# Nanobody design review: cell division protein ZapA

The target was ZapA from Alphaproteobacteria: MKKKLPFSIIFKDTNIDFHFDLHNQTVDSSNVGKIASILINKVDKEIKKNSNISEGDLIQALALFIATRITISSFDDKKILNFFNDILEKAIENINSGKKTKIGNS

Starting nanobody, numbered sequentially along the chain: EVQLVESGGGLVQAGGSLRLFCAASGFDFDYASMAWLRQAPGKRREWVALINIVEQTVYADSVKDRFTISRDNAKNTVSLQMNSLKPEDTAIYFCARIGPDGSKLWGQGTQVTVSS

Predicted starting complex, target first:
Amino acid sequence: MKKKLPFSIIFKDTNIDFHFDLHNQTVDSSNVGKIASILINKVDKEIKKNSNISEGDLIQALALFIATRITISSFDDKKILNFFNDILEKAIENINSGKKTKIGNS
Amino acid sequence: EVQLVESGGGLVQAGGSLRLFCAASGFDFDYASMAWLRQAPGKRREWVALINIVEQTVYADSVKDRFTISRDNAKNTVSLQMNSLKPEDTAIYFCARIGPDGSKLWGQGTQVTVSS
Repeated sequence: MKKKLPFSIIFKDTNIDFHFDLHNQTVDSSNVGKIASILINKVDKEIKKNSNISEGDLIQALALFIATRITISSFDDKKILNFFNDILEKAIENINSGKKTKIGNS
Repeated sequence: EVQLVESGGGLVQAGGSLRLFCAASGFDFDYASMAWLRQAPGKRREWVALINIVEQTVYADSVKDRFTISRDNAKNTVSLQMNSLKPEDTAIYFCARIGPDGSKLWGQGTQVTVSS
């Protein structure tokens, strides 16, 4: 069963609407969207508060977070990492193919 | 059978405030980005504000810090709070639905007239 999650992000006055391709073994697609929304909004608020946060800082922080989640899991670390990498690549493709709506330059 | 019905327009003095409402039906409101557009006489329709599925917002430069878009997913409504109104804001305001599959739709619009 192929599942898709409608999602959106804003980048530089542009909104991108896309479908994220969920893994066929996804237990609850609403949890994926809910948690992703929380993470995105919390990180965006922190970036707005602190102009000294670089993209490099963010990528390292995200890698550290993912590593802790993988290590805590009861599954094989390499299997989970491969799963994550596959989903990440797919998510990037989904965003790149999304519908862009630019507001700032009408 | 998607329907978008705008309301709350009217005549207001410059410097005043107005709140527009959009009632939506016929689609999964929680999973659509929503927007307000406007069209002044003799001008092309322009984007005013957008609020996406995760409640992030973006505004046209001309309305930043004066207008606030919001959504109520429980009531399937989108609102536009308009403060510090200027005669240049005079237009028909349209509510629009946006989704990842493209298209389209906006309602009949509601007239906002700002007198100087």

All structures and binding changes were predicted computationally, and none was confirmed by measurement.

## Round 1: N52S/I98H

Binder Asn52, in CDR2, hydrogen-bonded to target Ser8 and Asn15 and touched Ile10, while binder Ile98, in CDR3, grazed target Asp17, Lys99 and Thr101. The predicted outcome of N52S/I98H was a greatly destabilized complex, so the starting design remained the running best. No reliable pose emerged. Serine may have been too short to bridge both hydrogen-bond partners, though the histidine could also have contributed.

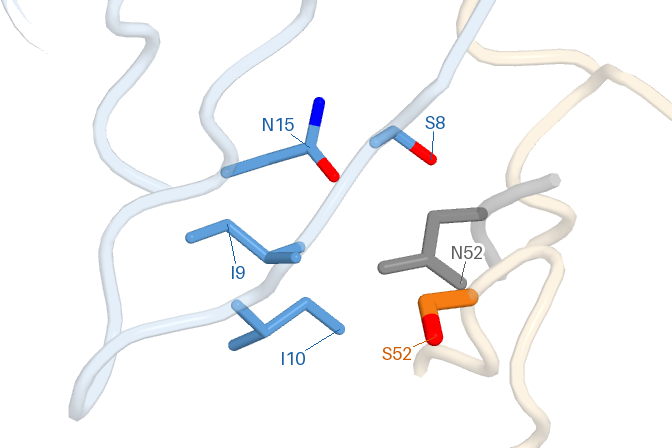
N52S near target Ser8, Ile10 and Asn15, with the old side chain gray, the new one orange and target residues blue. Dashes in these pictures mark polar contacts in a single prediction; the description keeps to bonds found in a majority of the models.

## Round 2: S33G/P100F/G102N

Binder Ser33, in CDR1, hydrogen-bonded to target Asn15 and Asp17. In CDR3, Pro100 brushed target His19 and Lys99, and Gly102 brushed the same lysine. For S33G/P100F/G102N, the model expected binding to fall. The variant could not be placed with confidence, but losing the serine hydroxyl was one plausible cost.

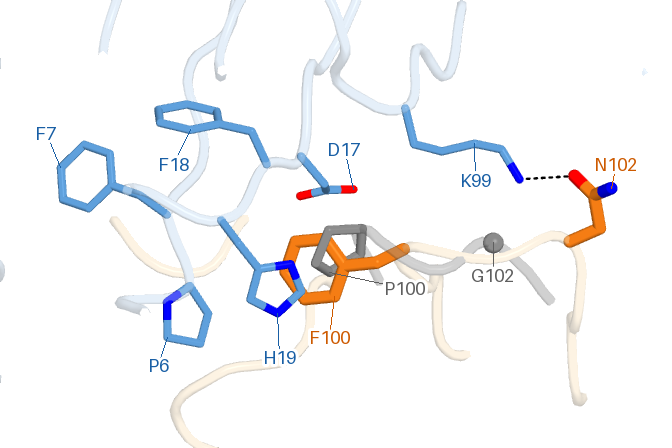
P100F and G102N near target Asp17, His19 and Lys99.

## Round 3: L50F/I53P/G102L

In CDR2, Leu50 rested against target Asn15, Thr101 and Ile103, while Ile53 lay along target Pro6, Phe7 and Ser8 and made a backbone hydrogen bond to that serine. Binder Gly102 only skimmed target Lys99. L50F/I53P/G102L amounted to a large predicted downgrade to binding, with no dependable pose. Proline lacks an amide hydrogen and restricts the backbone, so it may have disrupted the pairing with the target strand.

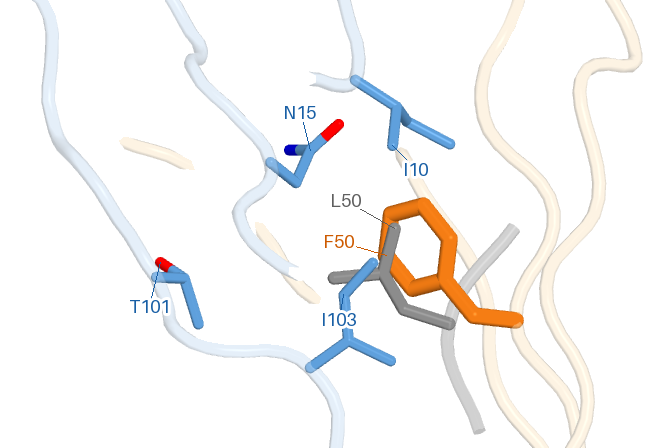
L50F near target Asn15, Thr101 and Ile103.

## Round 4: L50R/V58I

Binder Leu50 and its CDR2 neighbor Val58 shared target Ile103, with the valine also touching target Ile10 and Asp13. The L50R/V58I variant was predicted to bind far less tightly than the running best. Its placement was uncertain, but a long, charged arginine probably suited this partly hydrophobic patch poorly.

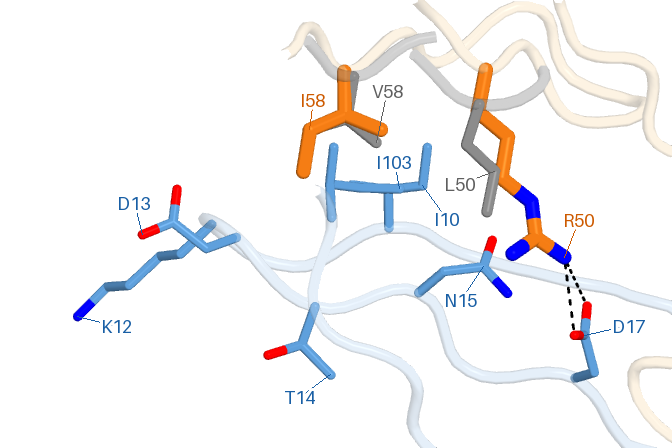
L50R and V58I near target Ile10, Asp13, Asn15 and Ile103.

## Round 5: S33H/V58F/Y59L

Binder Ser33 bonded to target Asn15 and Asp17, Val58 met target Ile10, Asp13 and Ile103, and Tyr59 in CDR2 grazed target Ile103 and Gly104. Placed in the running best, S33H/V58F/Y59L shifted predicted binding very unfavorably. The model found no convincing arrangement. Rings at positions 33 and 58 may have crowded sites that had held small side chains.

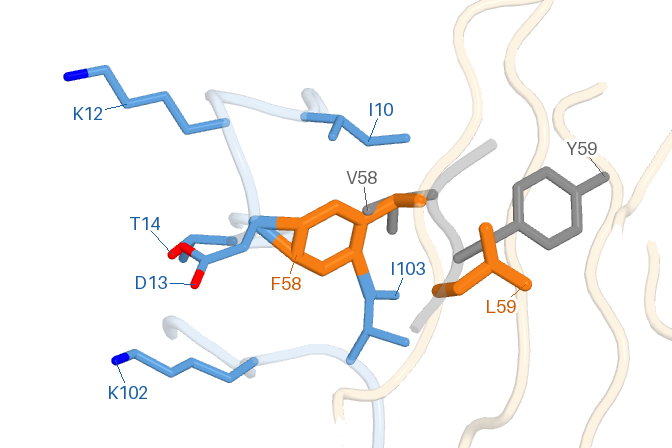
V58F and Y59L near target Ile10, Asp13 and Ile103.

## Round 6: V58L/P100V

Binder Val58 sat against target Ile10, Asp13 and Ile103, whereas Pro100 had only glancing contact with target His19 and Lys99. The predicted outcome of V58L/P100V was a more stable complex, and this became the running best.

Leu58 kept the valine's partners and added target Thr14 and Asn15. Val100 settled against target Asp17 and His19, although binder Asn52 lost contact with target Ile10. Leucine branches one carbon farther out than valine, which probably let it cover more surface. Both changes added packing, so neither could take sole credit.

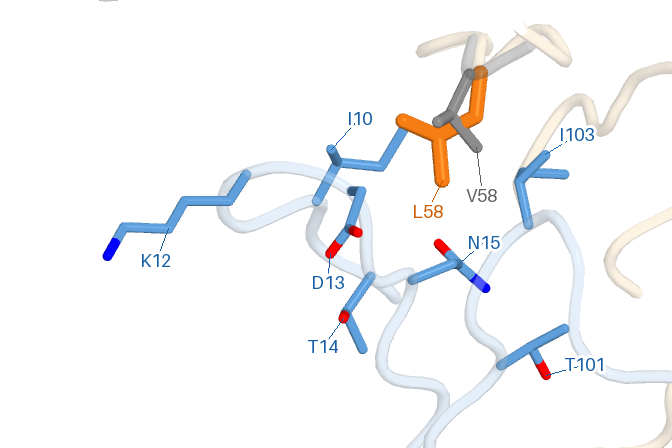
V58L near target Ile10, Asp13, Thr14, Asn15 and Ile103.

## Round 7: L50F/N52Y/I98L

Binder Leu50 contacted target Asn15, Thr101 and Ile103, Asn52 bonded to target Ser8 and Asn15, and Ile98 lightly touched target Asp17 and Thr101. For L50F/N52Y/I98L, the model expected binding to fall sharply. No trustworthy pose resulted. Two aromatic rings beside target Asn15 may have been too bulky, and tyrosine was unlikely to reproduce the asparagine's bonds.

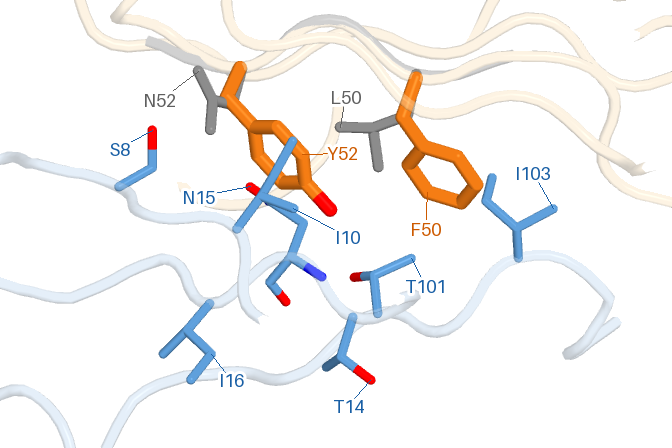
L50F and N52Y laid onto the earlier design's pose, near target Ser8, Asn15, Thr101 and Ile103.

## Round 8: S33Y/I98W/V100L

Binder Ser33 now hydrogen-bonded only to target Asp17. Ile98 grazed that aspartate and target Thr101, and Val100 leaned on target Asp17 and His19. S33Y/I98W/V100L was a major downgrade to predicted binding, and the pose was unresolved. Enlarging all these side chains around one aspartate may have held the binder away from the strand.

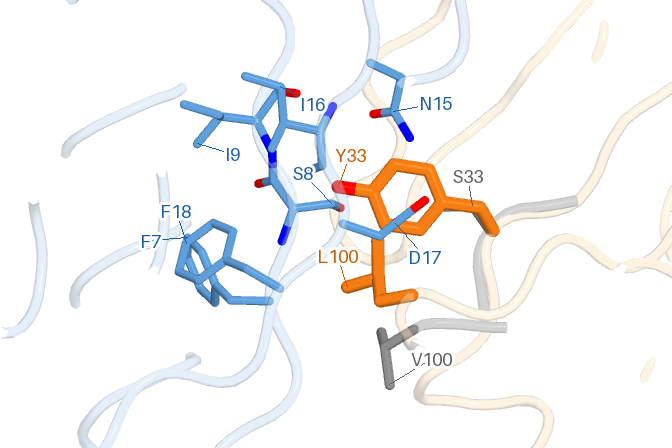
S33Y and V100L laid onto the earlier design's pose, near target Asn15, Asp17 and Phe18.

## Round 9: S33V/V54M/L58M

Binder Ser33 bonded to target Asp17, and Leu58 covered target Ile10, Asp13 through Asn15, and Ile103. Val54, in CDR2, touched target Phe7 and Ser37 and bonded through its backbone to target Asn41. The S33V/V54M/L58M variant was expected to bind much less tightly than the running best. It had no credible pose. Valine offered the aspartate no hydroxyl, and flexible methionines may have fitted less snugly than the branched residues.

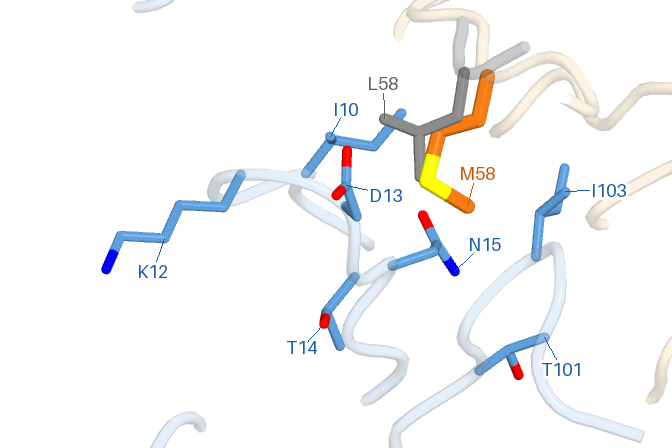
L58M near target Ile10, Asp13, Asn15 and Ile103.

## Round 10: N52Y/I53T

Binder Asn52 and Ile53 both hydrogen-bonded to target Ser8. The asparagine also bonded to target Asn15, and the isoleucine lay against target Pro6 and Phe7. In the running best, N52Y/I53T moved predicted binding strongly in the unfavorable direction. The model could not settle on a pose. Tyrosine may have displaced the hydrogen bonds, while threonine offered less hydrophobic surface.

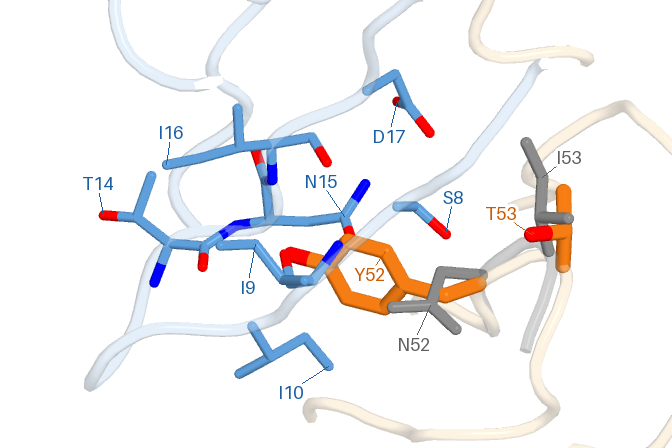
N52Y and I53T laid onto the earlier design's pose, near target Ser8, Ile10 and Asn15.

## Round 11: S33N/L58A

Binder Ser33 bonded to target Asp17, and Leu58 spanned the patch between target Ile10 and Ile103. The computed outcome of S33N/L58A was a severely destabilized complex, with no secure placement. Alanine probably left much of that patch uncovered, and asparagine, though polar, may have had the wrong reach for the aspartate.

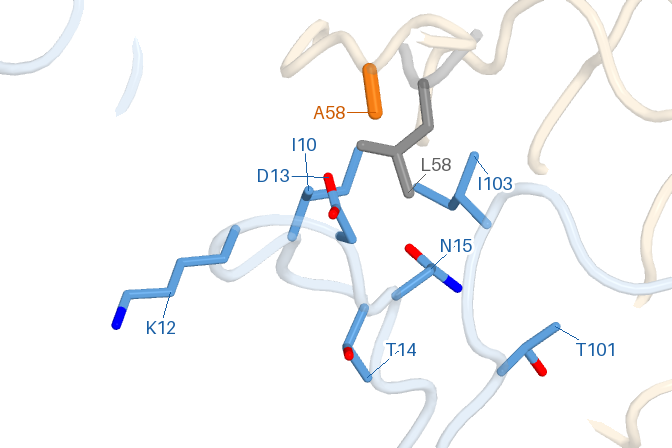
L58A near target Ile10, Asp13, Asn15 and Ile103.

## Round 12: L50T/I53V/V100T

Binder Leu50 met target Asn15, Thr101 and Ile103, Ile53 met target Pro6 through Ser8, and Val100 met target Asp17 and His19. For L50T/I53V/V100T, the model expected binding to drop steeply. No pose was well supported. Each replacement was smaller or more polar, suggesting a cumulative loss of nonpolar packing.

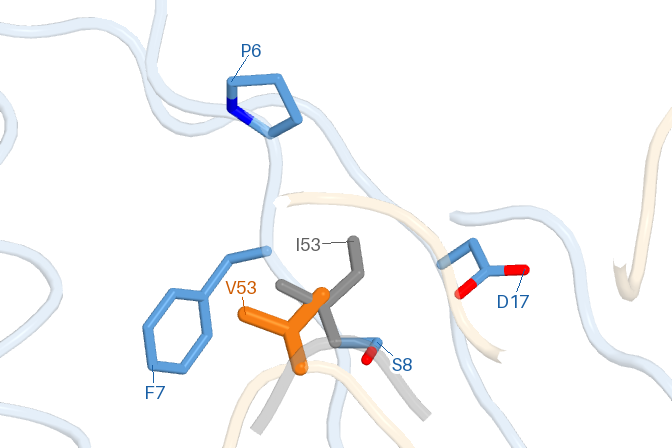
I53V near target Pro6, Phe7 and Ser8.

## Round 13: S33T/V54I/G99K

Binder Ser33 bonded to target Asp17, Val54 touched target Phe7 and Ser37, and Gly99 in CDR3 skimmed target Lys99. S33T/V54I/G99K was a predicted upgrade to binding and became the running best.

Thr33 kept the bond to target Asp17. Ile54 retained the valine's contacts, including the backbone bond to target Asn41, and also reached target Ile40. The new binder lysine made only marginal contact with target Lys99, and binder Tyr31 gained contact with target Leu5. Preserving the hydroxyl while extending hydrophobic contact toward the helix may explain the gain, though no change was isolated.

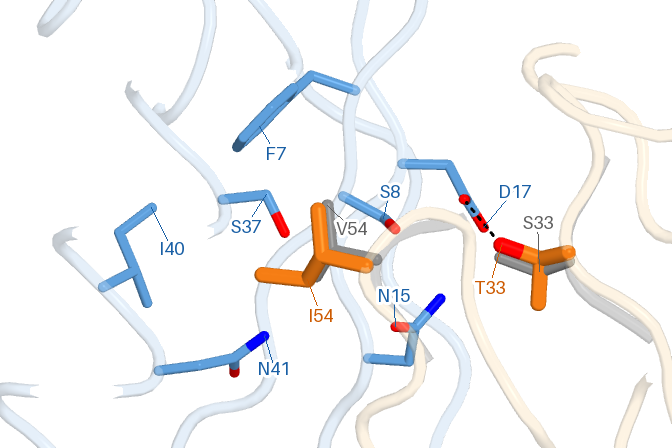
S33T and V54I near target Phe7, Asp17, Ser37, Ile40 and Asn41.

## Round 14: Y31L/L50F/Y59P

Binder Tyr31, in CDR1, lay against target Leu5 and Pro6. Leu50 contacted target Asn15, Thr101 and Ile103, and Tyr59 brushed the last of these. The Y31L/L50F/Y59P variant was predicted to bind far more weakly than the running best, and its pose was unreliable. Phenylalanine at 50 again accompanied a loss, but proline at 59 could also have distorted the binder's strand.

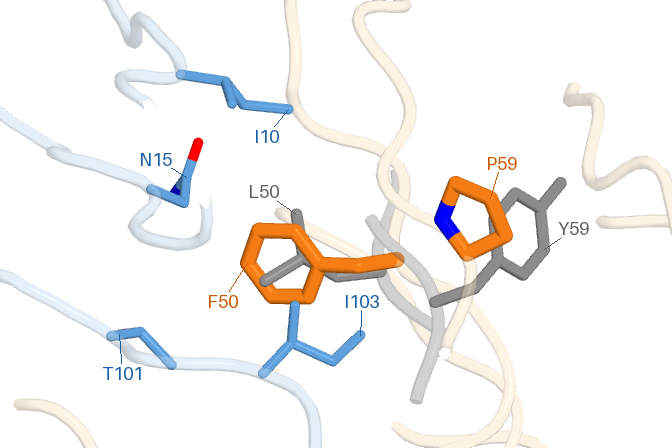
L50F and Y59P near target Asn15, Thr101 and Ile103.

## Round 15: I54V/K99G/V100P

These changes restored starting residues. Binder Ile54 touched target Phe7, Ser37 and Ile40, binder Lys99 grazed target Lys99, and Val100 rested on target Asp17 and His19. Placed in the running best, I54V/K99G/V100P shifted predicted binding unfavorably.

Val54 no longer reached target Ile40, Gly99 made no lasting contact, and Pro100 merely brushed target Lys99. Binder Ile98 gained contact with target Thr101, evidently without compensating. The result supported the idea that packing at 54 and 100 mattered, without separating their contributions.

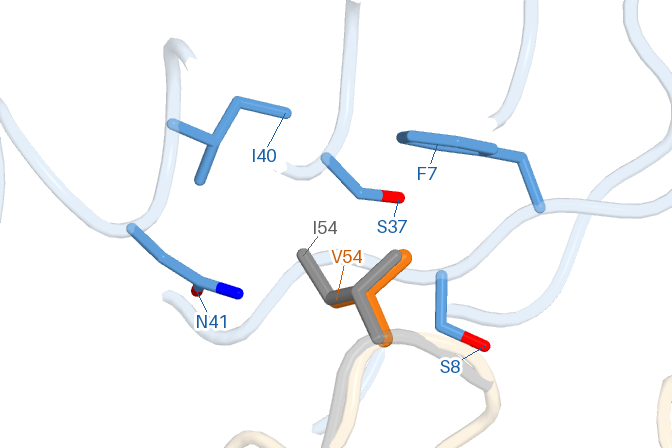
I54V near target Phe7, Ser37, Ile40 and Asn41.

## Round 16: D30E/A32V/E55G

Binder Asp30 and Ala32 in CDR1 and Glu55 in CDR2 had no persistent contact with the target. The predicted outcome of D30E/A32V/E55G was a stabilized complex, making this the running best. The new residues also made no lasting contact, and binder Tyr31 lost target Leu5. The contacts therefore did not explain the gain, although an effect on loop shape was possible.

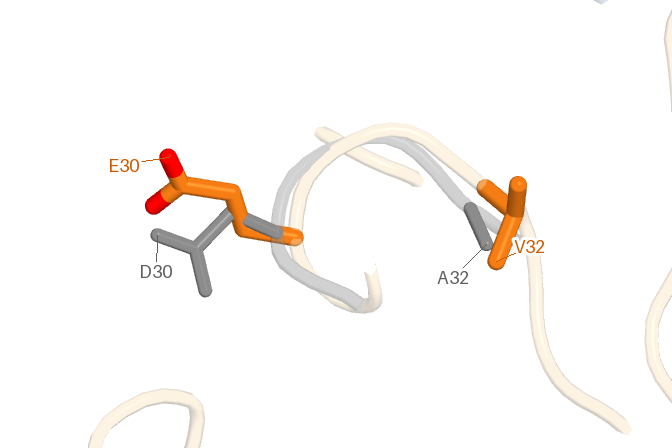
D30E and A32V, with no target residue close enough to be drawn.

## Round 17: N52I/Q56M

Binder Asn52 bonded to target Ser8 and Asn15. Gln56, in CDR2, lay against target Ile10 and hydrogen-bonded to its backbone and to target Asp44. For N52I/Q56M, the model expected binding to fall greatly. It produced no firm pose. Replacing both amides with nonpolar side chains probably left their target partners unsatisfied.

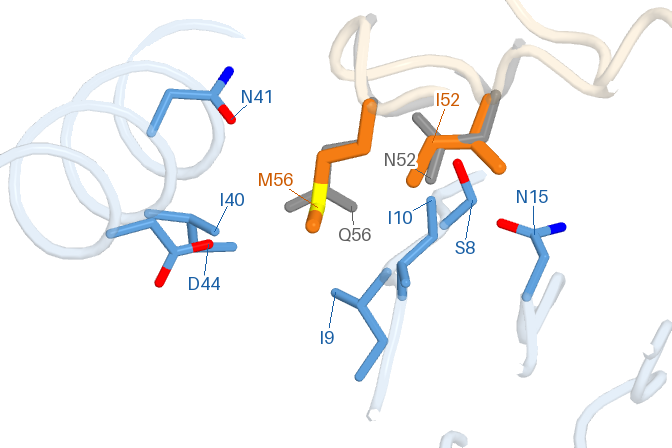
N52I and Q56M laid onto the earlier design's pose, near target Ser8, Ile10, Asn15 and Asp44.

## Round 18: Y31S/L58M/I98P

Binder Tyr31 touched target Pro6, Leu58 covered target Ile10, Asp13 through Asn15, and Ile103, and Ile98 now rested against target Lys99. Y31S/L58M/I98P was a large predicted downgrade to binding.

Ser31 and Met58 kept their predecessors' partners, but Pro98 had no steady contact. Binder Trp47 and Leu50 both lost target Thr101, and Val100 lost target Asp17. Proline may have reshaped CDR3 and loosened this side of the interface, though the other changes could have contributed.

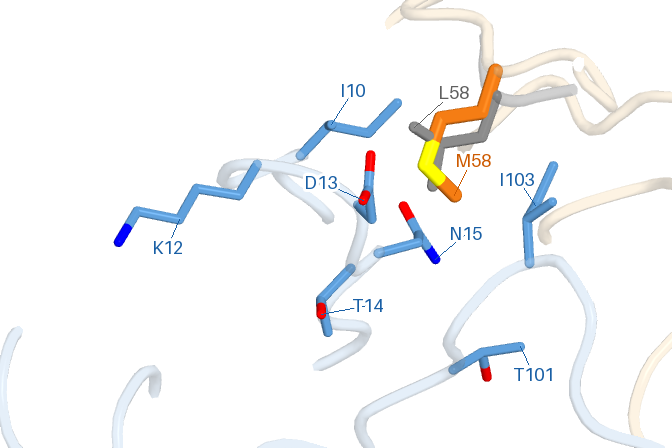
L58M near target Ile10, Asp13, Thr14, Asn15 and Ile103.

## The resulting design

The best design came from round 16 and carried D30E/A32V/S33T/V54I/E55G/V58L/G99K/P100V. It was predicted to bind far better than the starting nanobody, with a confidently modelled interface.

Final sequence: EVQLVESGGGLVQAGGSLRLFCAASGFDFEYVTMAWLRQAPGKRREWVALINIIGQTLYADSVKDRFTISRDNAKNTVSLQMNSLKPEDTAIYFCARIKVDGSKLWGQGTQVTVSS

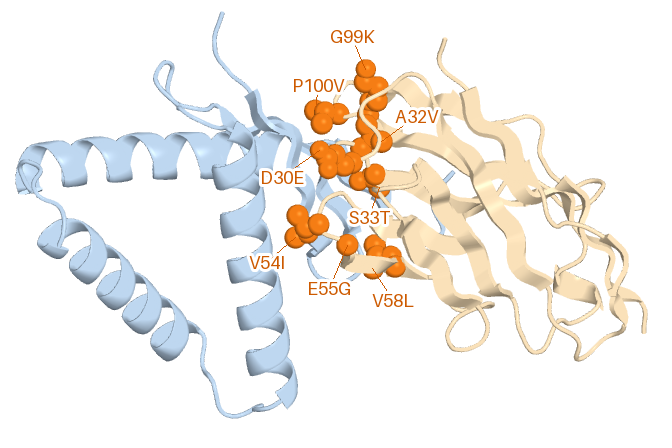
The whole final complex, with the target pale blue, the binder pale orange and side chains that differ from the start as orange spheres.

## What the target wanted from a binder

The predictions favored a CDR2 that combined specific hydrogen bonds with closely fitted aliphatic side chains. Binder Asn52 bridged target Ser8 and Asn15, and Gln56 linked the target's Ile10 backbone with Asp44. Ile53 and Ile54 supplied backbone bonds to target Ser8 and Asn41 while flanking target Phe7, with Ile54 extending to Ile40. Leu50, Leu58 and framework Trp47 gathered around target Ile103.

Outside that core, the predictions favored a small hydroxyl side chain at binder position 33 for target Asp17, and valine at 100 against target Asp17, Phe18 and His19. Binder Tyr31 and Ile98 added contacts with target Pro6 and Lys99, respectively.

Changes to avoid, by the same predictions, included rings at 33, 50, 52 or 58, loss of the amides at 52 and 56, smaller residues at 50, 53 or 58, arginine at 50, and proline at 53, 59 or 98. Every round combined changes, so these preferences remained inferences rather than isolated effects.